# Mutations in a minibinder against receptor-type tyrosine-protein phosphatase beta

The target is a fibronectin type-III domain of human receptor-type tyrosine-protein phosphatase beta.

Target sequence: EVSNLKVTNDGSLTSLKVKWQRPPGNVDSYNITLSHKGTIKESRVLAPWITETHFKELVPGRLYQVTVSCVSGELSAQKMAVGRTFPD

Starting binder: DDNEEKKEYSPEELAAKKARFLERSKRLLKMVEEIKSPVARRRLRRSARMIHLAAAAGQIANSKQYYGAKETLNEQFQRVRKALQ

Co-folded model of the target and the binder:
């Protein structure tokens, strides 16, 4: 699983930045999902060397859930964190 | 930041680095097909394919990403070379 998963807005009304640390061992990819109250808004697949990403076109002041799944072969592990866009 | 990149490439330098990376990752994909073990070949093909496609899809956009990508590619070359023994 990934560590130090953080979701921040850096003053942005419509975007969230997601950062994490790569876990020890082999990583084949990361699967990232952004959701609001259980509804998936967006998902993406990132290479093992990527440890940050950001989501755009979000609603100001809204709380989002971010799940980062680390995939290695047939194994996966995930971590979840929350972040809120800057309110208008 | 304790983990900041030591060197920033210009856009032109980064483009050249990416082009070479794609050439190397394509070669890795070819080497994987010579692996005799079907299980190892399948696993390493998946990893090599992800690396090539991710780089082609713009996941090497700055120097930090390039250094991480290069390290990942080098690790996969080692895994494939070992599997070819």
């Amino acid at each position: 699983e990934v560590s130090n998963l953080k979701v921040t807005n850096d003053g942005s009304l419509t975007s969230l930045k997601v950062k994490w640390q790569r876990p020890p061992g082999n990583v084949d990819s990361y699967n990232i999902t952004l959701s609001h109250k259980g509804t998936i808004k967006e998902s993406r697949v990132l290479a093992p060397w990527i440890t940050e990403t950001h989501f755009k076109e979000l609603v100001p002041g809204r709380l989002y859930q971010v799940t980062v799944s680390c995939v290695s072969g047939e194994l996966s592990a995930q971590k979840m964190a929350v972040g809120r866009t800057f309110p208008d | 930041d304790d983990n900041e990149e030591k060197k920033e490439y210009s856009p032109e330098e980064l483009a050249a680095k990416k082009a070479r990376f794609l050439e190397r990752s394509k070669r890795l994909l070819k080497m994987v097909e010579e692996i005799k073990s079907p299980v190892a070949r399948r696993r390493l093909r998946r990893s090599a394919r992800m690396i090539h496609l991710a780089a082609a899809a713009g996941q090497i956009a700055n120097s930090k990403q390039y250094y991480g990508a290069k390290e990942t590619l080098n690790e996969q070359f080692q895994r494939v070379r070992k599997a070819l023994q």

All structures and binding effects here are computed predictions that only experiments could confirm.

## Step 1: K18I, K30E, Q65H

Together, K18I, K30E and Q65H are predicted to be slightly beneficial, and this design becomes the reference. In binder helix 3, Q65 touches only target I50, whereas H65 also reaches target W49, although binder Q59 loses I50. Binder positions 18 and 30, in helix 1, make no stable target contact. Packing a histidine ring against tryptophan may help, but its effect is not isolated.

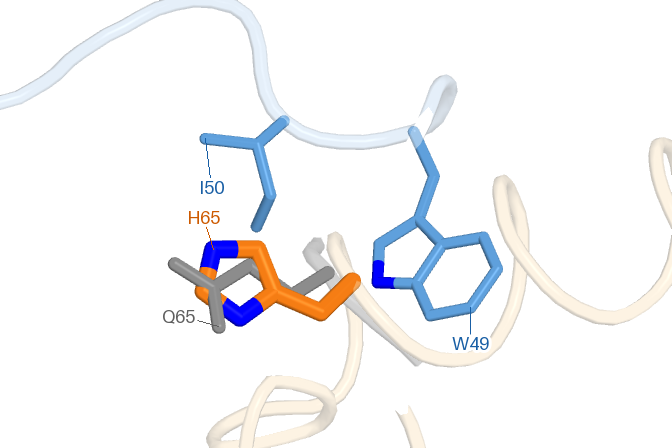
Q65H beside target W49 and I50, with the old side chain gray, the new one orange and target residues blue. In every panel, a dashed line is a polar contact in that particular model; only those that persist from model to model count as bonds in the text.

## Step 2: R43T, S47N, H65M

The R43T, S47N, H65M variant underperforms in silico and is discarded. In binder helix 2, the short, uncharged T43 loses arginine's salt bridge to target D28, although binder R46 forms one instead. Binder N47 preserves the hydrogen bond to D28, while M65 keeps target W49 but releases I50. Reduced packing may contribute to the decline.

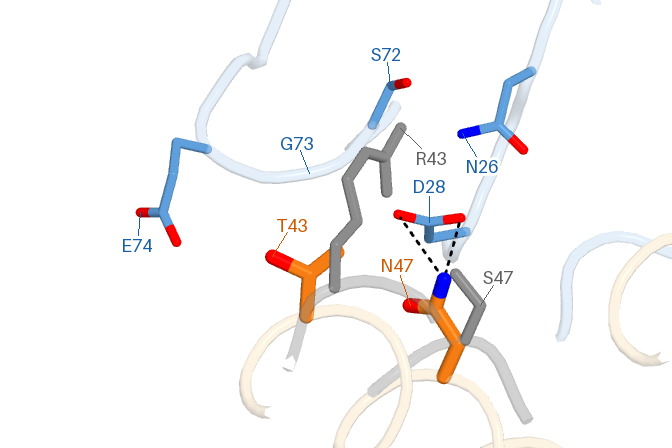
R43T and S47N with target N26, D28, S72, G73 and E74.

## Step 3: D1G, G68R, L84R

Combining D1G, G68R and L84R is predicted to be neutral, so the reference stands. Binder G68, in helix 3, only grazes target W49; arginine packs against target W49 and T51 and hydrogen-bonds to T51 and the W49 backbone. Binder H65 meanwhile loses W49, possibly offsetting the gain. The other mutations, near the binder's ends, do not engage the target.

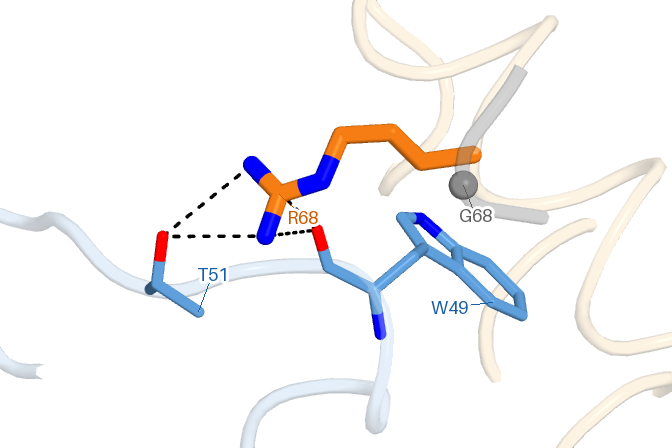
G68R with target W49 and T51.

## Step 4: A54S, A55V, H65Y

A54S, A55V and H65Y are jointly predicted to diminish binding and are dropped. Binder S54 and Y65 retain their predecessors' contacts, and V55 in helix 2 now rests against target W49. However, binder Q59, T72 and R79 lose target L46, P48 and N26, respectively. Added bulk around the tryptophan may displace these neighbors.

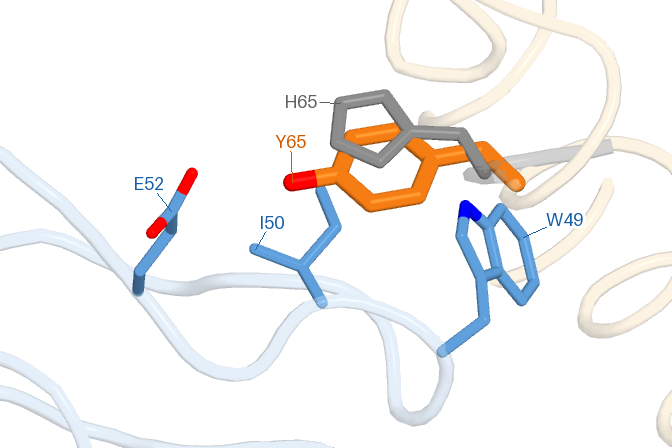
H65Y with target W49, I50 and E52.

## Step 5: R43Y, I60V, Q76T

With R43Y, I60V and Q76T, the design underperforms in silico, leaving the reference unchanged. Binder Y43 lies against target G73 and E74 but cannot replace arginine's salt bridge to D28. In the binder loop, V60 still touches target W49. Binder positions 76 and 79, in helix 3, both lose hydrogen bonding to target N26, so weaker polar anchoring is a plausible cause.

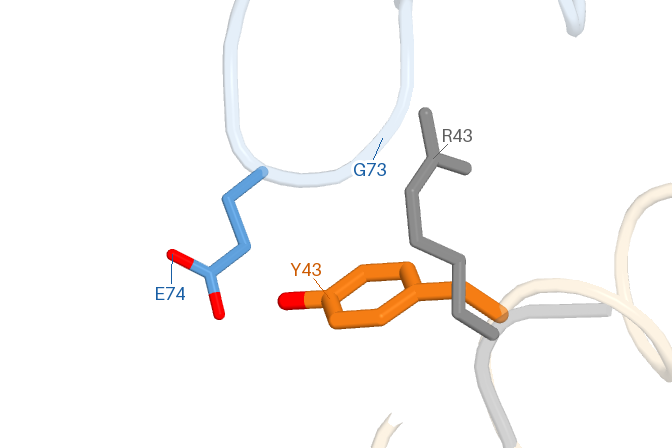
R43Y near target G73 and E74, with the old binder overlaid on the new pose.

## Step 6: I60F, H65D, T72A

The set I60F, H65D and T72A is predicted to be strongly deleterious and is rejected. No reliable binding pose emerges. In the reference, all three binder positions touch target W49, and T72 also contacts target R22 and P48. Adding bulk, introducing charge and trimming a side chain around one tryptophan could each disturb its fit.

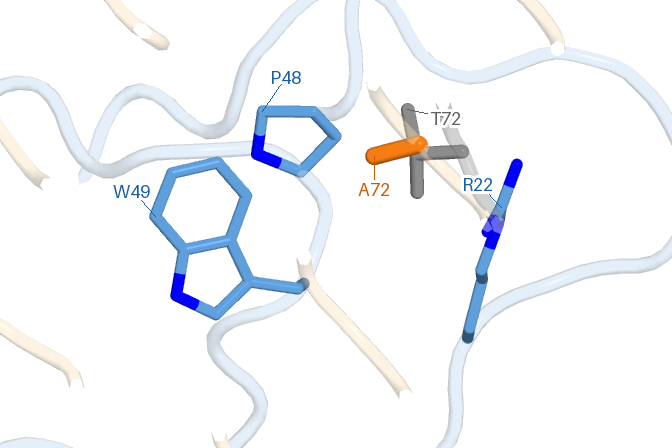
T72A with target R22, P48 and W49.

## Step 7: H65L, E71Q, Q76M

H65L, E71Q and Q76M leave predicted binding essentially unchanged and are not retained. Like histidine, binder L65 contacts target W49 and I50, suggesting that a ring is not essential here. Binder position 71 has no stable target contact either way. M76 gives up the hydrogen bond to target N26, perhaps balanced by new packing of binder M50 and A54 against target L46 and A47.

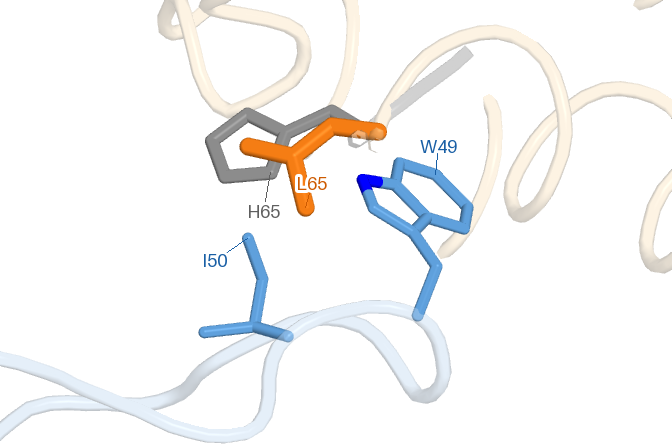
H65L with target W49 and I50.

## Step 8: H65W, A69V, R79T

Introducing H65W, A69V and R79T is predicted to diminish binding sharply, and the reference is kept. The variant cannot be placed on the target with confidence. Binder H65 and A69 previously lie against target W49, where larger side chains may not fit. Threonine may also be too short to reproduce binder R79's hydrogen bond to target N26.

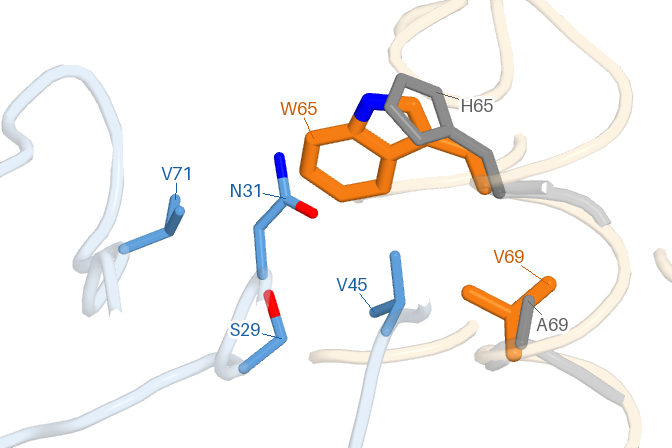
H65W and A69V with target S29, N31, V45 and V71, the old binder overlaid on the new pose.

## Step 9: R46N, S47R, T72V

The R46N, S47R, T72V design roughly matches the reference in silico and is not adopted. Binder N46 loses the salt bridge to target E74, while the long R47 forms one with target D28 and hydrogen-bonds to N26 and the V27 backbone. Binder V72 keeps target W49 but loses R22 and P48. Gains and losses appear to cancel.

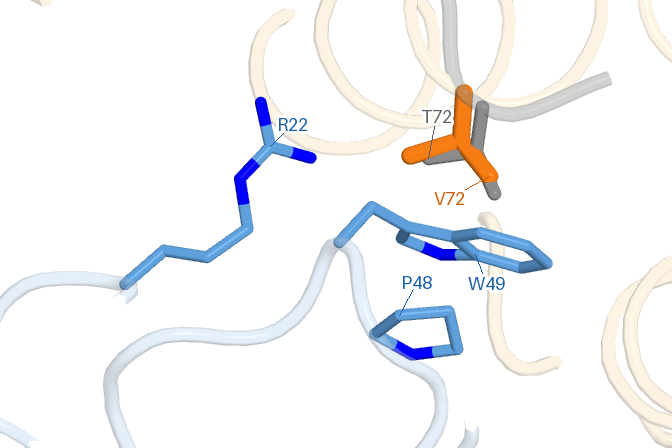
T72V with target R22, P48 and W49.

## Step 10: V39R, Y67H, T72I

V39R, Y67H and T72I are predicted to boost binding slightly, and all enter the reference. Binder I72 replaces threonine's hydrogen bond to target R22 with packing and retains target P48 and W49. Isoleucine plausibly suits the nonpolar surface of these rings and the arginine stem. Binder positions 39 and 67 form no lasting target contact, though indirect effects remain possible.

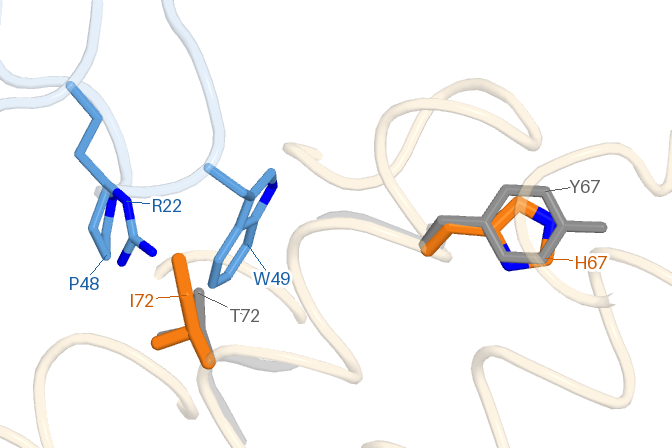
T72I and Y67H with target R22, P48 and W49.

## Step 11: I51A, H65F, G68F

Together, I51A, H65F and G68F are predicted to be highly deleterious and are discarded. The modelled pose is too uncertain to assign contacts. In the reference, binder I51 and H65 pack against target W49, with G68 close by. The mutations may remove support from one side of the tryptophan while crowding another.

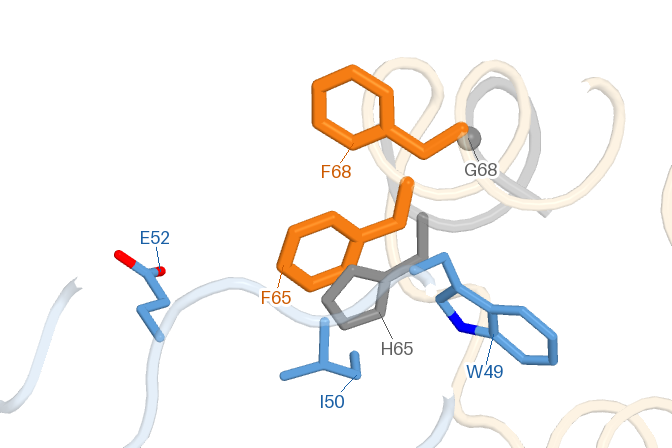
H65F and G68F with target W49, I50 and E52.

## Step 12: Q59I, G68L, R79Q

The variant carrying Q59I, G68L and R79Q underperforms in silico and is set aside. In the binder loop, I59 keeps its backbone hydrogen bond to target W49 but loses glutamine's bond to the target A47 backbone and its packing against L46 and A47. Binder Q79 scarcely reaches target N26, and binder E75 loses its salt bridge to target R22. New packing between binder L68 and target W49 apparently cannot compensate.

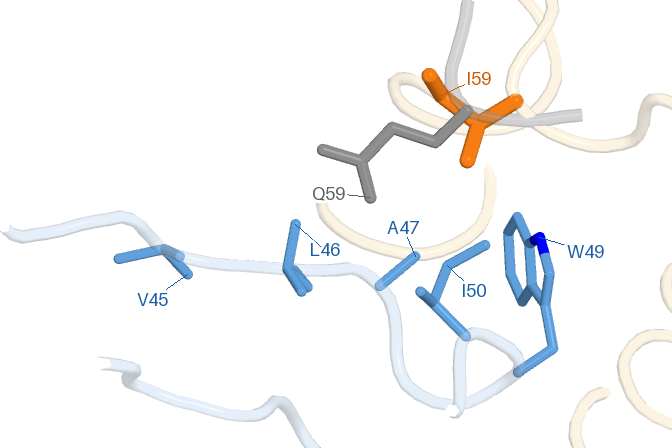
Q59I with target V45, L46, A47, W49 and I50.

## Step 13: L53V, A54G, H65Q

The combined effect of L53V, A54G and H65Q is predicted to be neutral, and the reference remains. Binder G54 only brushes target A47 and W49, where alanine packs, and Q65 keeps target I50 but loses W49. Binder position 53 stays out of steady contact. New packing of binder R46 and M50 against target D28 may balance the losses.

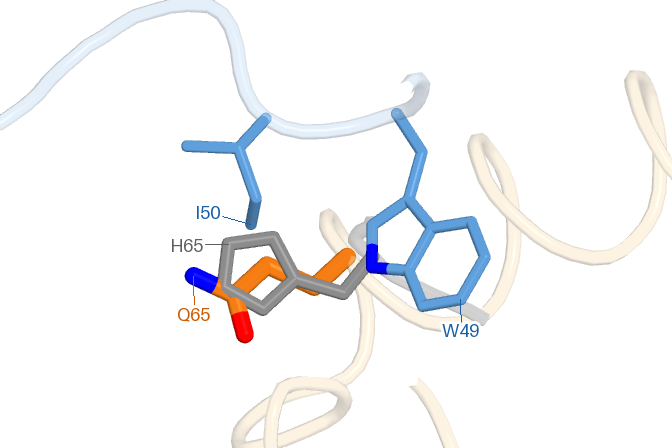
H65Q with target W49 and I50.

## Step 14: R46L, S47K, Q76N

With R46L, S47K and Q76N, the design underperforms severely in silico and is rejected. It has no dependable pose. In the reference, binder R46 touches target G73, while S47 and Q76 hydrogen-bond to target D28 and N26. Each position tolerates another substitution in step 7 or 9, so the old contacts alone do not explain so large a decline.

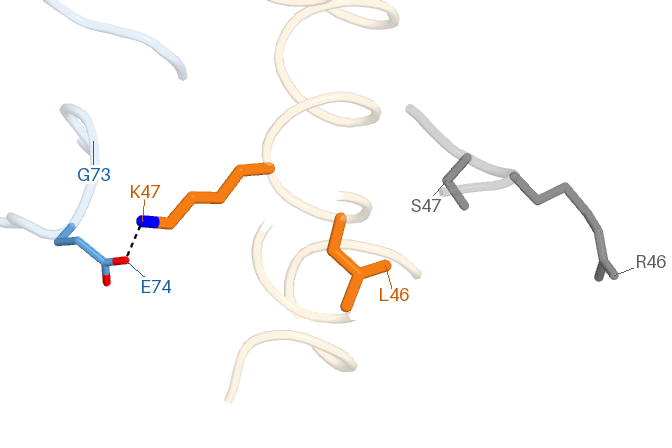
S47K and R46L with target G73 and E74, the old binder overlaid on the new pose.

## Step 15: A54V, I72Y, E75D

A54V, I72Y and E75D are predicted to be deleterious and are not carried forward. Binder Y72 gains hydrogen bonds to target N26 and the V27 backbone but leaves R22, and the shorter binder D75 loses the salt bridge to that arginine. Binder V54 retains alanine's contacts, yet I51 and H65 lose target W49, suggesting that the larger side chains shift the fit.

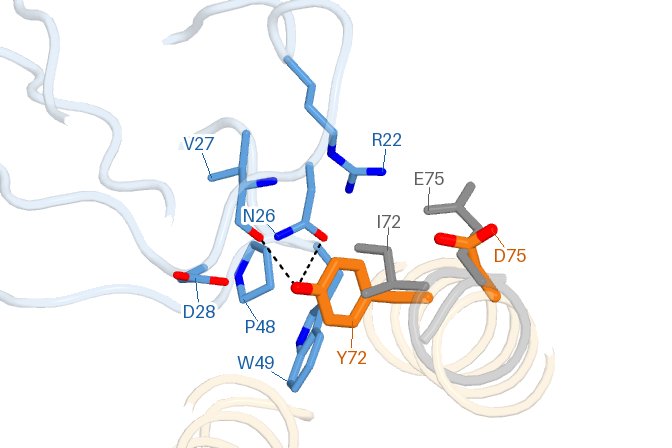
I72Y and E75D with target R22, N26, V27, D28, P48 and W49.

## Step 16: A55G, H65L, Q76M

Combining A55G, H65L and Q76M is predicted to diminish binding, so the reference holds. Binder G55, like alanine, only skims target W49; L65 loses target I50, and M76 loses target N26. Binder Q59 also sheds packing against target A47 and I50. Because H65L and Q76M belong to the neutral set in step 7, A55G or the different background may be responsible.

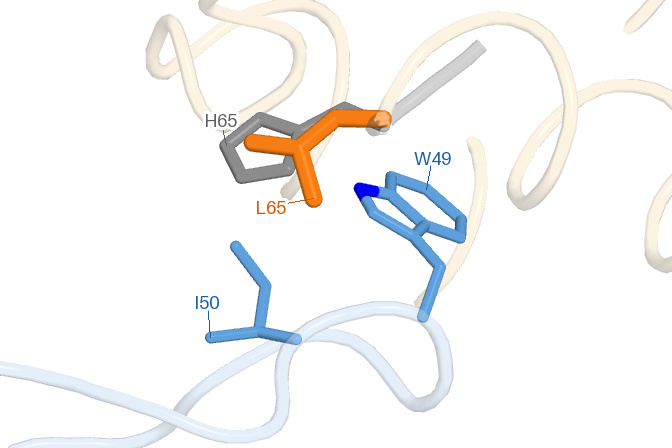
H65L with target W49 and I50.

## Step 17: D1N, R43L, A54G

The D1N, R43L, A54G design outperforms the reference in silico and replaces it. Binder position 1 makes no stable target contact. Binder R43 has none in the outgoing reference either, and L43 only grazes target G73 and E74. Binder G54 loosens contact with target A47 and W49, while M50 gains packing against target D28. Glycine may let helix 2 settle differently, but step 13 shows the same changes without benefit, so the contacts do not fully explain the gain.

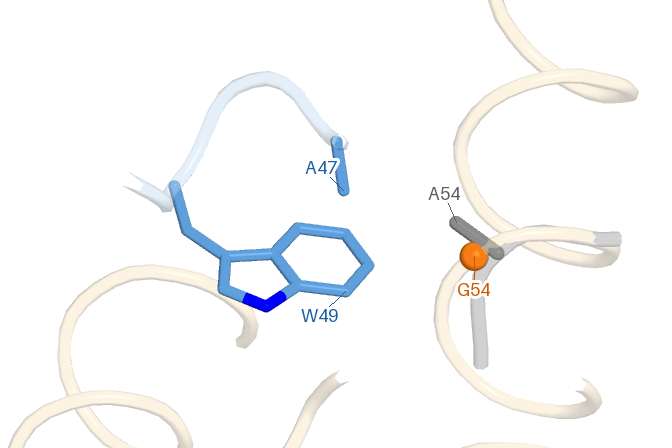
A54G with target A47 and W49.

## Step 18: N3D, L28A, E71R

N3D, L28A and E71R are predicted to be neutral overall and are not kept. These binder positions, in the N-terminal loop, helix 1 and helix 3, lack stable target contacts before and after. Binder E75 and Q76 lose their links to target R22 and N26, suggesting that neither interaction is indispensable.

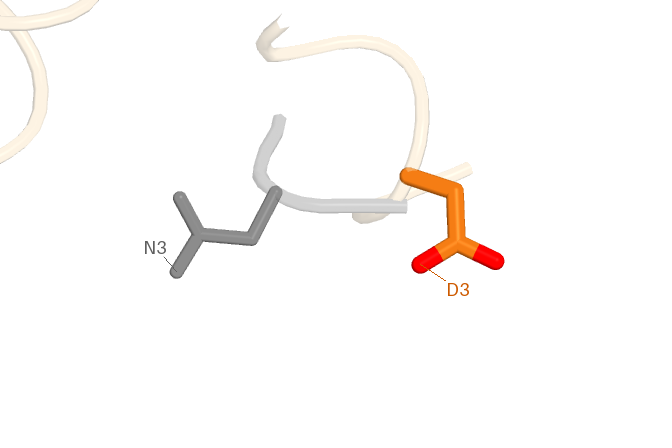
N3D with the old binder overlaid on the new pose and no target residue near enough to draw.

## Step 19: G54L, Q59V, I60F

G54L, Q59V and I60F are predicted to diminish binding greatly, and the reference is retained. No trustworthy pose is obtained. Leucine at binder position 54 may crowd target A47 and W49, and valine lacks the amide with which binder Q59 bonds to the target backbone. Binder F60, also present in step 6, may be too bulky beside target W49.

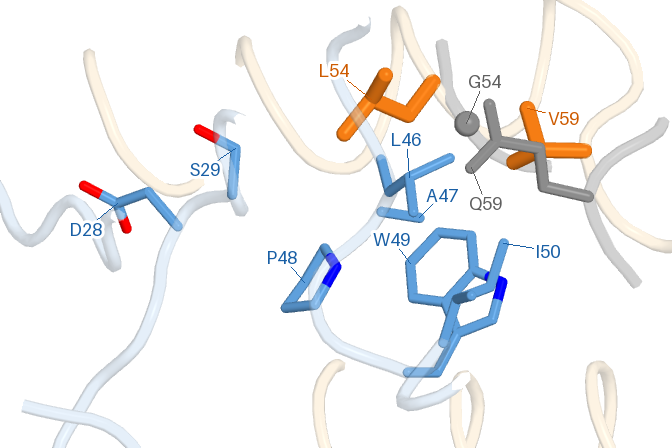
Q59V and G54L with target D28, S29 and L46 through I50.

## Final design and what the predictions favor

The best design comes from step 17 and carries D1N, K18I, K30E, V39R, R43L, A54G, Q65H, Y67H and T72I. It far outperforms the starting binder in silico, and its interface is predicted with moderate confidence.

Final binder: NDNEEKKEYSPEELAAKIARFLERSKRLLEMVEEIKSPRARRLLRRSARMIHLGAAAGQIANSKHYHGAKEILNEQFQRVRKALQ

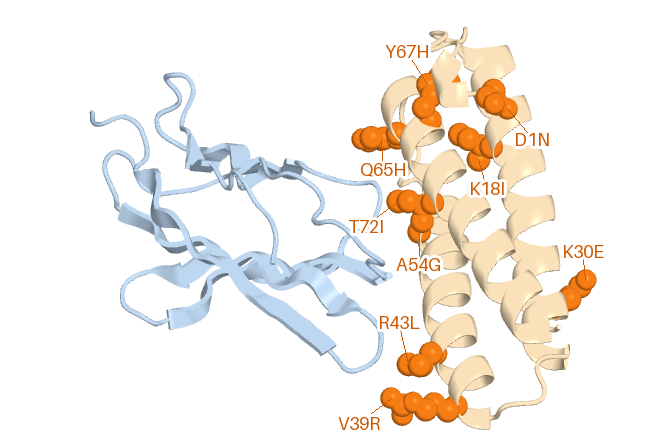
The final complex, with the target pale blue, the binder pale orange and side chains that differ from the start as orange spheres.

Because mutations are tested in groups, preferences at single positions are inferences. The predictions favor a snug, largely nonpolar pocket around target W49, built from binder I51, A55, I60, H65, A69 and I72. Isoleucine appears to suit binder position 72, where it spans target R22, P48 and W49. Binder position 54 favors glycine or alanine, and position 65 accepts histidine, glutamine or, in one background, leucine.

Around this pocket, the predictions favor polar side chains with sufficient reach: binder Q59 for the target A47 backbone, binder R79 for target N26 and, less strictly, binder E75 and Q76 for target R22 and N26. Binder S47 pairs with target D28, with arginine tolerated in its place, while binder M50 and R46 rest against target D28 and G73.

The predictions disfavor large aromatics at binder positions 60, 65, 68 and 72, anything larger than alanine at 54, 55 or 69, shortening I51, I60 or R79, and replacing Q59 with a branched nonpolar residue. Extra contacts alone bring no reliable predicted benefit when they come at the expense of the fit around target W49.